The starting design is an 87-residue minibinder that lays its second helix across a loop-rich surface of its target, a eukaryotic HIT domain-containing protein. All structures and outcomes here come from computational prediction, not from measurement.

Target sequence: MSEEPKELTLFEKIANHTIPSDMVYEDDLCCAFKDINPCAPVHIIVVPKVCDGLTQLRYMREDQEQLVGHLMRVVGIVAMQQHLEPGYRVVINDGPDAQQTVLHLHIHVIGGKKCGWPPV

Starting design: QHYSKKKVKKYLKELKKMRKNMYKLAAKNGFNEEDMLILRYFLKALEKAIKAGKSVDEIIEKFEKWVEDLGADDMKKELKKFKKALQ

Co-folded model of the target and the binder:
Amino acid sequence: MSEEPKELTLFEKIANHTIPSDMVYEDDLCCAFKDINPCAPVHIIVVPKVCDGLTQLRYMREDQEQLVGHLMRVVGIVAMQQHLEPGYRVVINDGPDAQQTVLHLHIHVIGGKKCGWPPV
Amino acid sequence: QHYSKKKVKKYLKELKKMRKNMYKLAAKNGFNEEDMLILRYFLKALEKAIKAGKSVDEIIEKFEKWVEDLGADDMKKELKKFKKALQ
């Protein structure tokens, strides 16, 4: 008997629709949905559907480069769909100093307002 | 499955009561950040469906399963109370 996968991440559960979300994009590899605690008029999360050890950017394997490249392409698609032509900020948090809480790679797309500078 | 305007108003009031109680119970149960996020996704989905006059049955079913998997009996009772108030 194959071993049952352990607990799925929050984002895997959103991606497989066991937890509902405001999903704005979905393909075979990834999905994008509204952040539940938005910091701007547009705040979208882009995630791969399967974590596959990619809990953080620091753990990206060479064979995941095309996947992550696709995620970045989807960031651009979603930004245009959300009417972020004036500009947007893309954030990936890695580790506790970045206040990463879900150990599943996720990309924030933030816009709909003038973002602050410096970034922090 | 559309709810009447009167039912939407009633159900949003009931949702507000349940949301307040669920946050208290989450604090009592020591929810970590990820479980707090899951709770918020369920509550938001209920609010959106009710505002749109759409059935909440599928959302409640998924919410019940999640609460059961947590073993949070107090939250299970709260969700059952909400479900009954919608009848």

Binder Tyr41 sits at the center, against target Leu10, Ile14, Ile19, Ser21, Phe33 and Ile36. Around it, binder Leu37, Ile38, Phe42, Lys44 and Ala45 together cover target Leu10, Ile19, Pro20 and Ile36. Polar contacts border this patch: binder Glu34 hydrogen-bonds to the backbone of target Leu10, binder Arg40 to target Asn37, and binder Lys48 pairs with target Asp22. From helix 3, binder Lys62 reaches the backbone of target His17. Every replacement below is made in the binder, on the running best.

## Round 1: Lys48Tyr

Lys48Tyr probably makes a worse binder than the starting design, according to the prediction. The lysine on helix 2 lies against target Asp22 and forms a salt bridge with it, whereas the neutral tyrosine only grazes it. Losing the charge pair is the likely cost, and Lys48 stays.

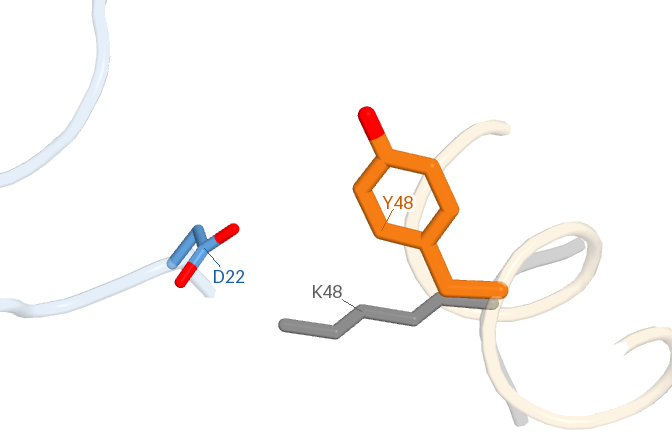
Lys48Tyr beside target Asp22, with the old side chain in gray, the new one in orange and the target residue in blue. Here and below, any dashes link polar atoms that lie close in one sampled model; only those that persist from model to model count as bonds in the text.

## Round 2: Lys7Gln/Glu64Met

For the binder carrying Lys7Gln/Glu64Met, predicted association is on par with the running best. Neither position 7 on helix 1 nor position 64 on helix 3 holds a lasting target contact before or after, which plausibly explains the indifference. Neither replacement is kept.

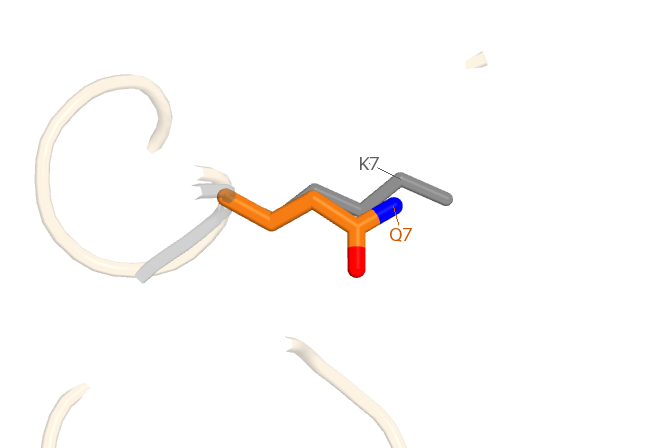
Lys7Gln, with no target residue near enough to be drawn.

## Round 3: Arg40Lys/Ala45Gly

The computed interface for Arg40Lys/Ala45Gly is better than that of the running best. Lysine preserves arginine's packing against target Ile36 and its hydrogen bond to target Asn37, while glycine gives up most of alanine's contact with target Pro20. Elsewhere, binder Tyr41 gains hydrogen bonds to the backbone of target Lys34 and Ile36, and binder Glu34 now meets target Val102.

The smaller side chains may let helix 2 settle more snugly, but neither replacement can be credited alone. Both are carried forward.

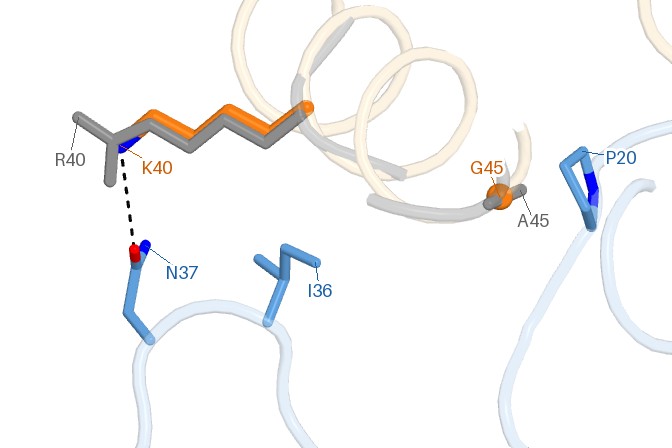
Arg40Lys/Ala45Gly with target Pro20, Ile36 and Asn37.

## Round 4: Glu33Lys

When Glu33Lys is introduced into the running best, predicted binding is essentially unchanged. Both side chains rest against target Thr101 from helix 2. Since threonine is uncharged, this contact may be insensitive to the charge reversal. Glu33 is retained.

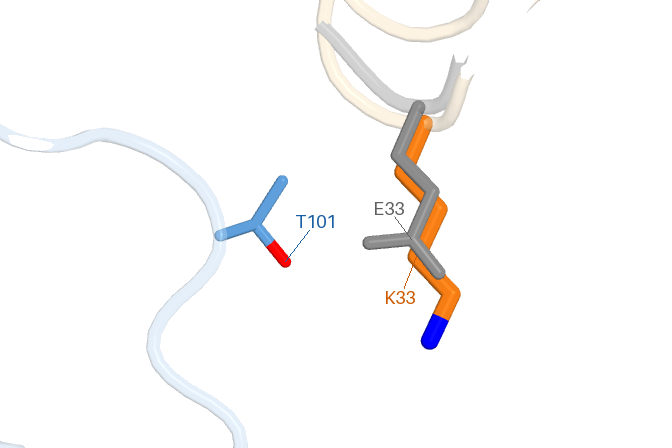
Glu33Lys next to target Thr101.

## Round 5: Tyr41Val

The Tyr41Val variant is predicted to bind far more loosely than the running best. Tyrosine spreads its ring across the central hydrophobic patch and hydrogen-bonds to the backbone of target Lys34 and Ile36. With valine, the binder cannot be placed reliably, so its new contacts are unknown. A short, branched side chain without a hydroxyl presumably cannot serve as the anchor, and Tyr41 stays.

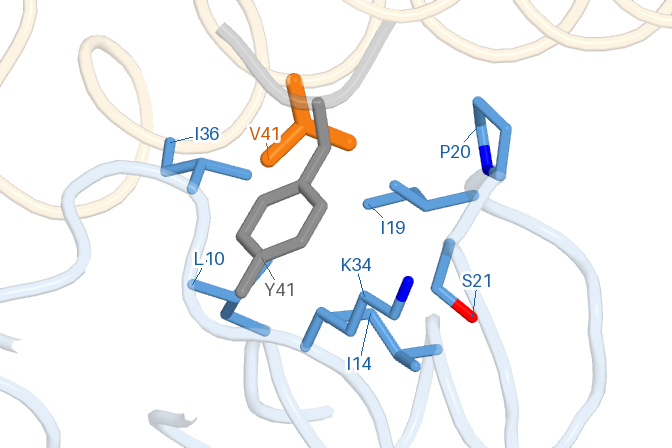
Tyr41Val among target Leu10, Ile14, Ile19, Pro20, Ser21, Lys34 and Ile36.

## Round 6: Lys40Ser

Lys40Ser is neutral for predicted binding. Serine loses the hydrogen bond to target Asn37 and only brushes target Ile36, which suggests that these lysine contacts are dispensable. The running best keeps Lys40.

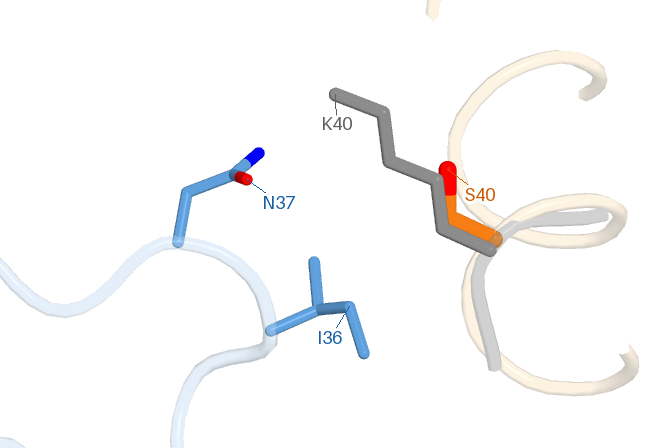
Lys40Ser with target Ile36 and Asn37.

## Round 7: Lys48Tyr

Lys48Tyr, now alongside binder Lys40 and Gly45, is expected to make a worse binder than the running best. The salt bridge to target Asp22 again gives way to a glancing contact. Binder Glu34 also parts from target Val102, binder Ile38 from target Leu10, and binder Tyr41 loses its hydrogen bond to target Lys34. The charge pair may therefore help seat the whole helix. The replacement is dropped.

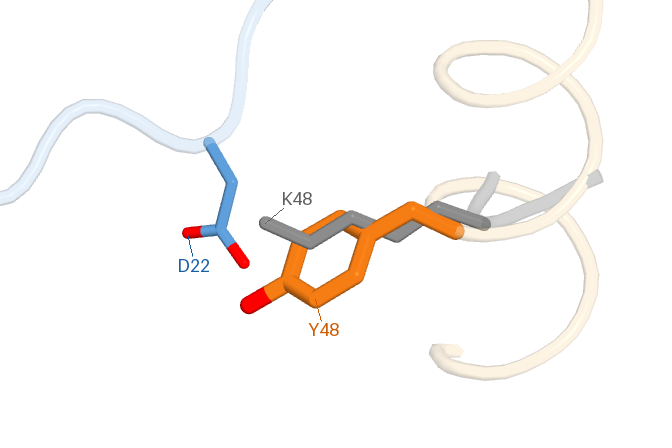
Lys48Tyr opposite target Asp22.

## Round 8: Leu37Met

With Leu37Met, modelled association matches that of the running best. Leucine on helix 2 contacts target Leu10, and the longer methionine additionally reaches target Ile36. The cost of ordering a more flexible chain may offset the added packing. Leu37 remains.

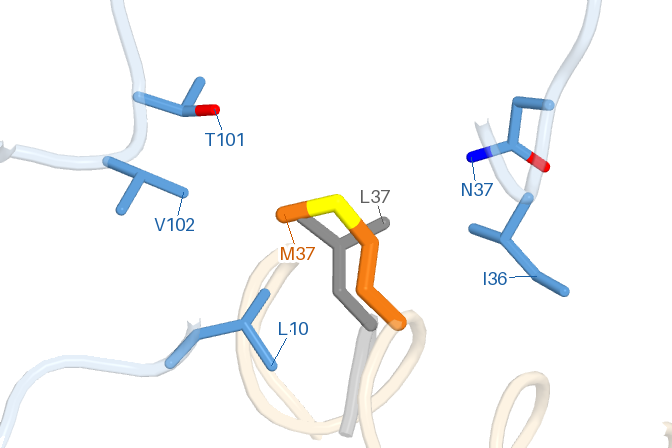
Leu37Met with target Leu10, Ile36, Asn37, Thr101 and Val102.

## Round 9: Ile38Arg/Lys62Leu

The predicted interface for Ile38Arg/Lys62Leu is worse than that of the running best. On helix 2, arginine keeps isoleucine's contacts with target Leu10 and Ile19 and adds a salt bridge to target Glu7 and a hydrogen bond to the backbone of target Leu8. It also brings its positive charge close to target Lys13. On helix 3, leucine still touches target Thr18 but loses lysine's hydrogen bond to the backbone of target His17.

Repulsion, crowding or the missing bond could each contribute, and the paired change cannot separate them. Both replacements are discarded.

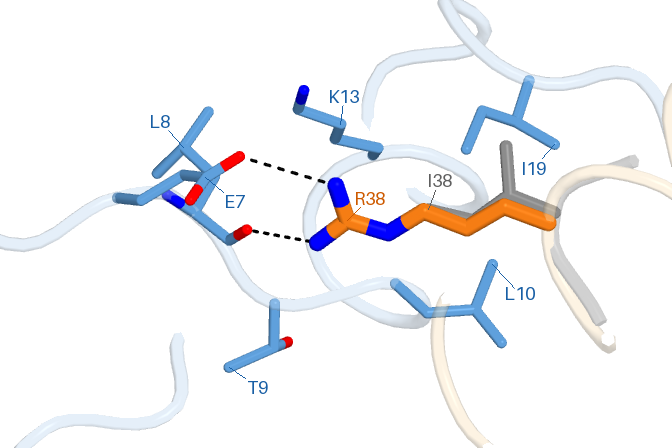
Ile38Arg with target Glu7, Leu8, Thr9, Leu10, Lys13 and Ile19.

## Round 10: Lys62Asn

Introducing Lys62Asn improves predicted binding over the running best. Packing against target Thr18 persists, while the hydrogen bond moves from the backbone of target His17 to that of Thr18. Binder Ile59 also comes to rest on target Pro20. The shorter amide side chain may draw helix 3 toward this loop, and Asn62 is carried forward.

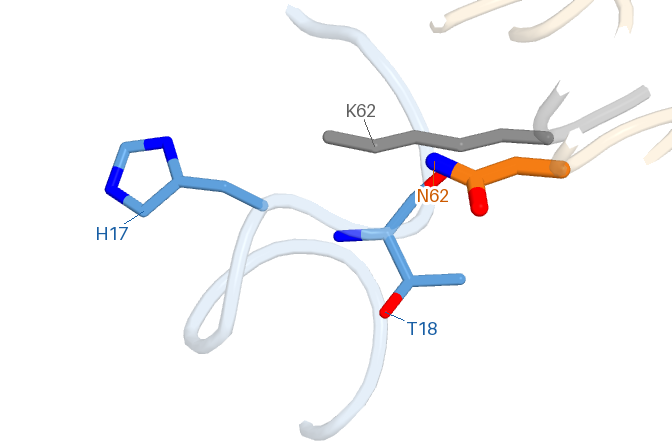
Lys62Asn beside target His17 and Thr18.

## Round 11: Lys40Tyr

The Lys40Tyr variant is computed to be a much looser binder than the running best. Tyrosine maintains contact with target Ile36 but lacks the hydrogen bond to target Asn37. Serine shed that bond without penalty, so a poor fit of the rigid, bulky ring is the likelier cause, although the contacts alone do not show this. Lys40 stays.

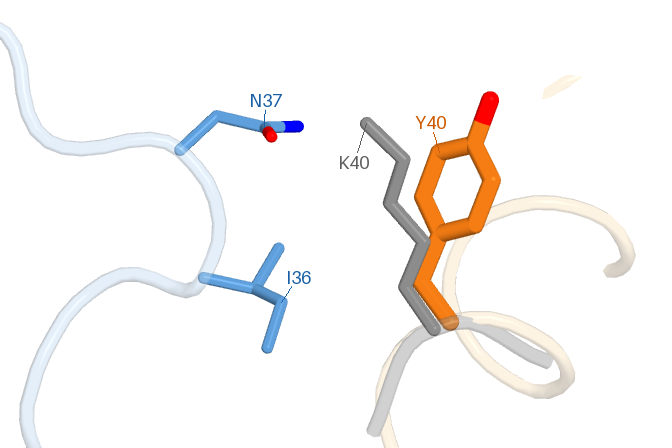
Lys40Tyr near target Ile36 and Asn37.

## Round 12: Ile38Ala

Ile38Ala is favorable for predicted binding. Isoleucine lies against target Leu10 and Ile19, whereas alanine scarcely reaches either, so the contacts do not explain the gain. Alanine's high helix propensity or relief of crowding might contribute. Ala38 joins the running best.

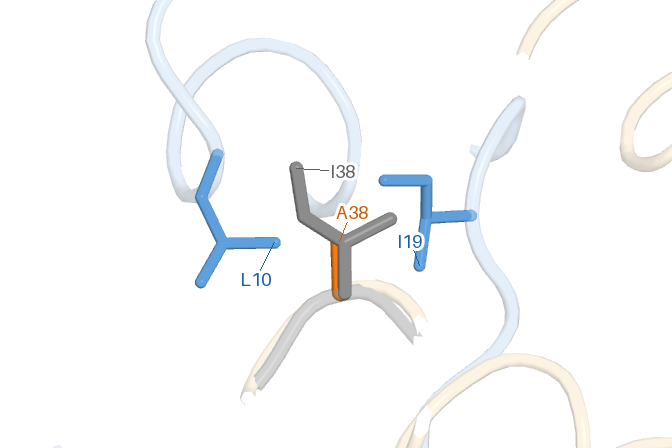
Ile38Ala with target Leu10 and Ile19.

## Round 13: Lys48Arg

Lys48Arg is predicted to be a neutral change. Arginine stays against target Asp22 without lysine's salt bridge, and instead touches target Ser21 and hydrogen-bonds to its backbone. One polar interaction appears to compensate for the other. Lys48 is retained.

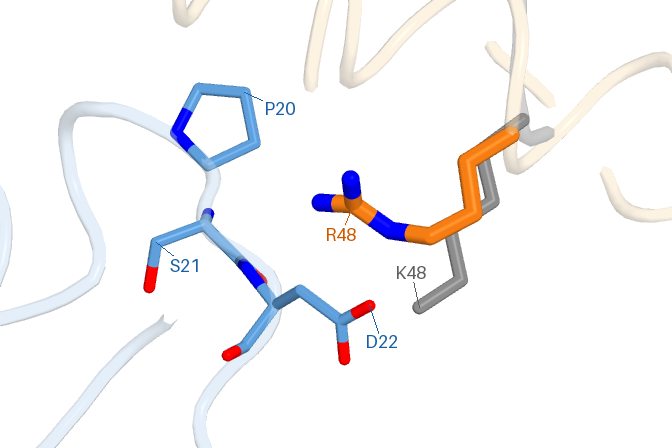
Lys48Arg with target Pro20, Ser21 and Asp22.

## Round 14: Leu37Met

For the binder carrying Leu37Met, now with Ala38 and Asn62, computed association is level with the running best. Methionine extends leucine's contact with target Leu10 to target Phe11, Ile36 and Val102. Broader packing again brings no evident benefit, and Leu37 stays.

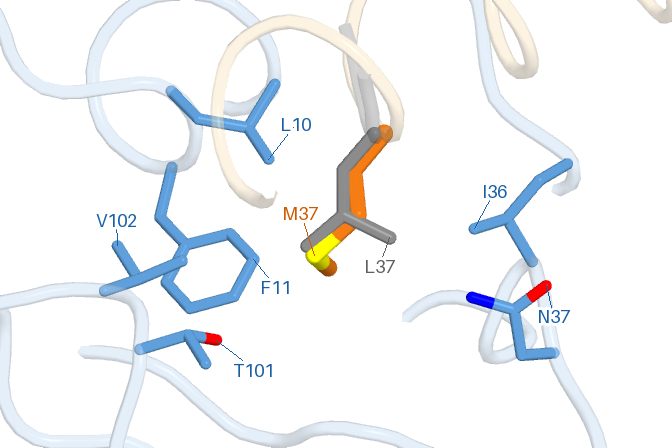
Leu37Met among target Leu10, Phe11, Ile36, Asn37, Thr101 and Val102.

## Round 15: Trp66Phe

The modelled interface for Trp66Phe is about equal to that of the running best. Tryptophan on helix 3 only skims target Lys13, and the smaller phenylalanine has no persistent target contact, so there is probably little to lose. Trp66 remains.

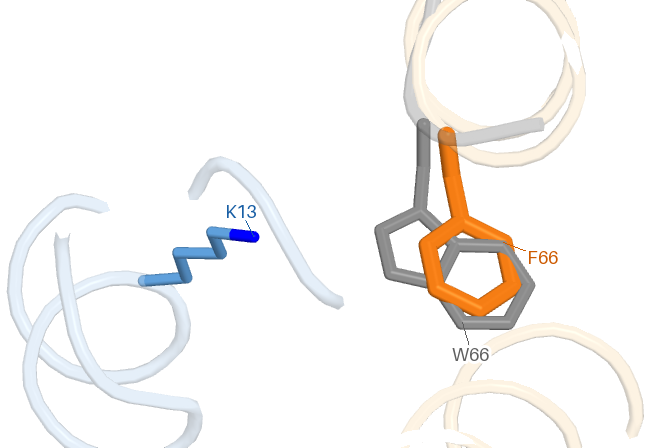
Trp66Phe near target Lys13.

## Round 16: Lys40His

When Lys40His is introduced into the running best, predicted binding is weakened. Like tyrosine, histidine contacts target Ile36 without lysine's hydrogen bond to target Asn37. Given that serine is tolerated, this again suggests that a ring suits the site poorly. The replacement is not kept.

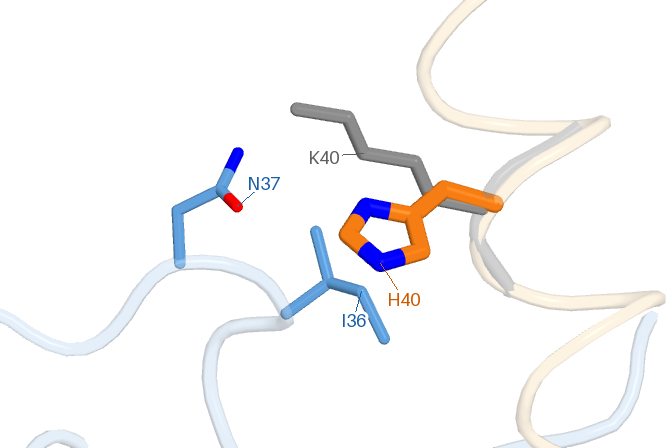
Lys40His beside target Ile36 and Asn37.

## The resulting design

The overall best design carries Ile38Ala/Arg40Lys/Ala45Gly/Lys62Asn. It is predicted to bind far better than the starting design, and its interface is modelled with confidence.

Final design: QHYSKKKVKKYLKELKKMRKNMYKLAAKNGFNEEDMLALKYFLKGLEKAIKAGKSVDEIIENFEKWVEDLGADDMKKELKKFKKALQ

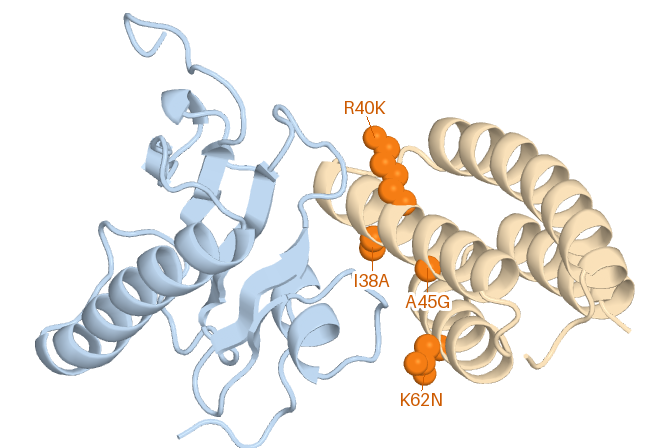
The whole final complex, with the target in pale blue, the binder in pale orange and side chains that differ from the start as orange spheres.

## What the target wants

The predictions favor a helix anchored by binder Tyr41, which combines broad hydrophobic packing with hydrogen bonds to the target backbone. Binder Glu34, Phe42, Lys44 and Ile59 supply surrounding contacts, although none is tested by replacement. At the edges, the preference is for a long, positive side chain at binder position 48, facing target Asp22, and for asparagine at binder position 62, bonded to the backbone of target Thr18.

Near the anchor, more contact is not necessarily better. The models favor a small alanine at binder position 38, and glycine at 45 together with lysine at 40. They tolerate serine at 40, leucine or methionine at 37, and either charge at 33, while the replacements tried at 7, 64 and 66 make little difference. They disfavor shrinking Tyr41 to valine, placing an aromatic ring at 40, putting tyrosine at 48, and combining arginine at 38 with leucine at 62.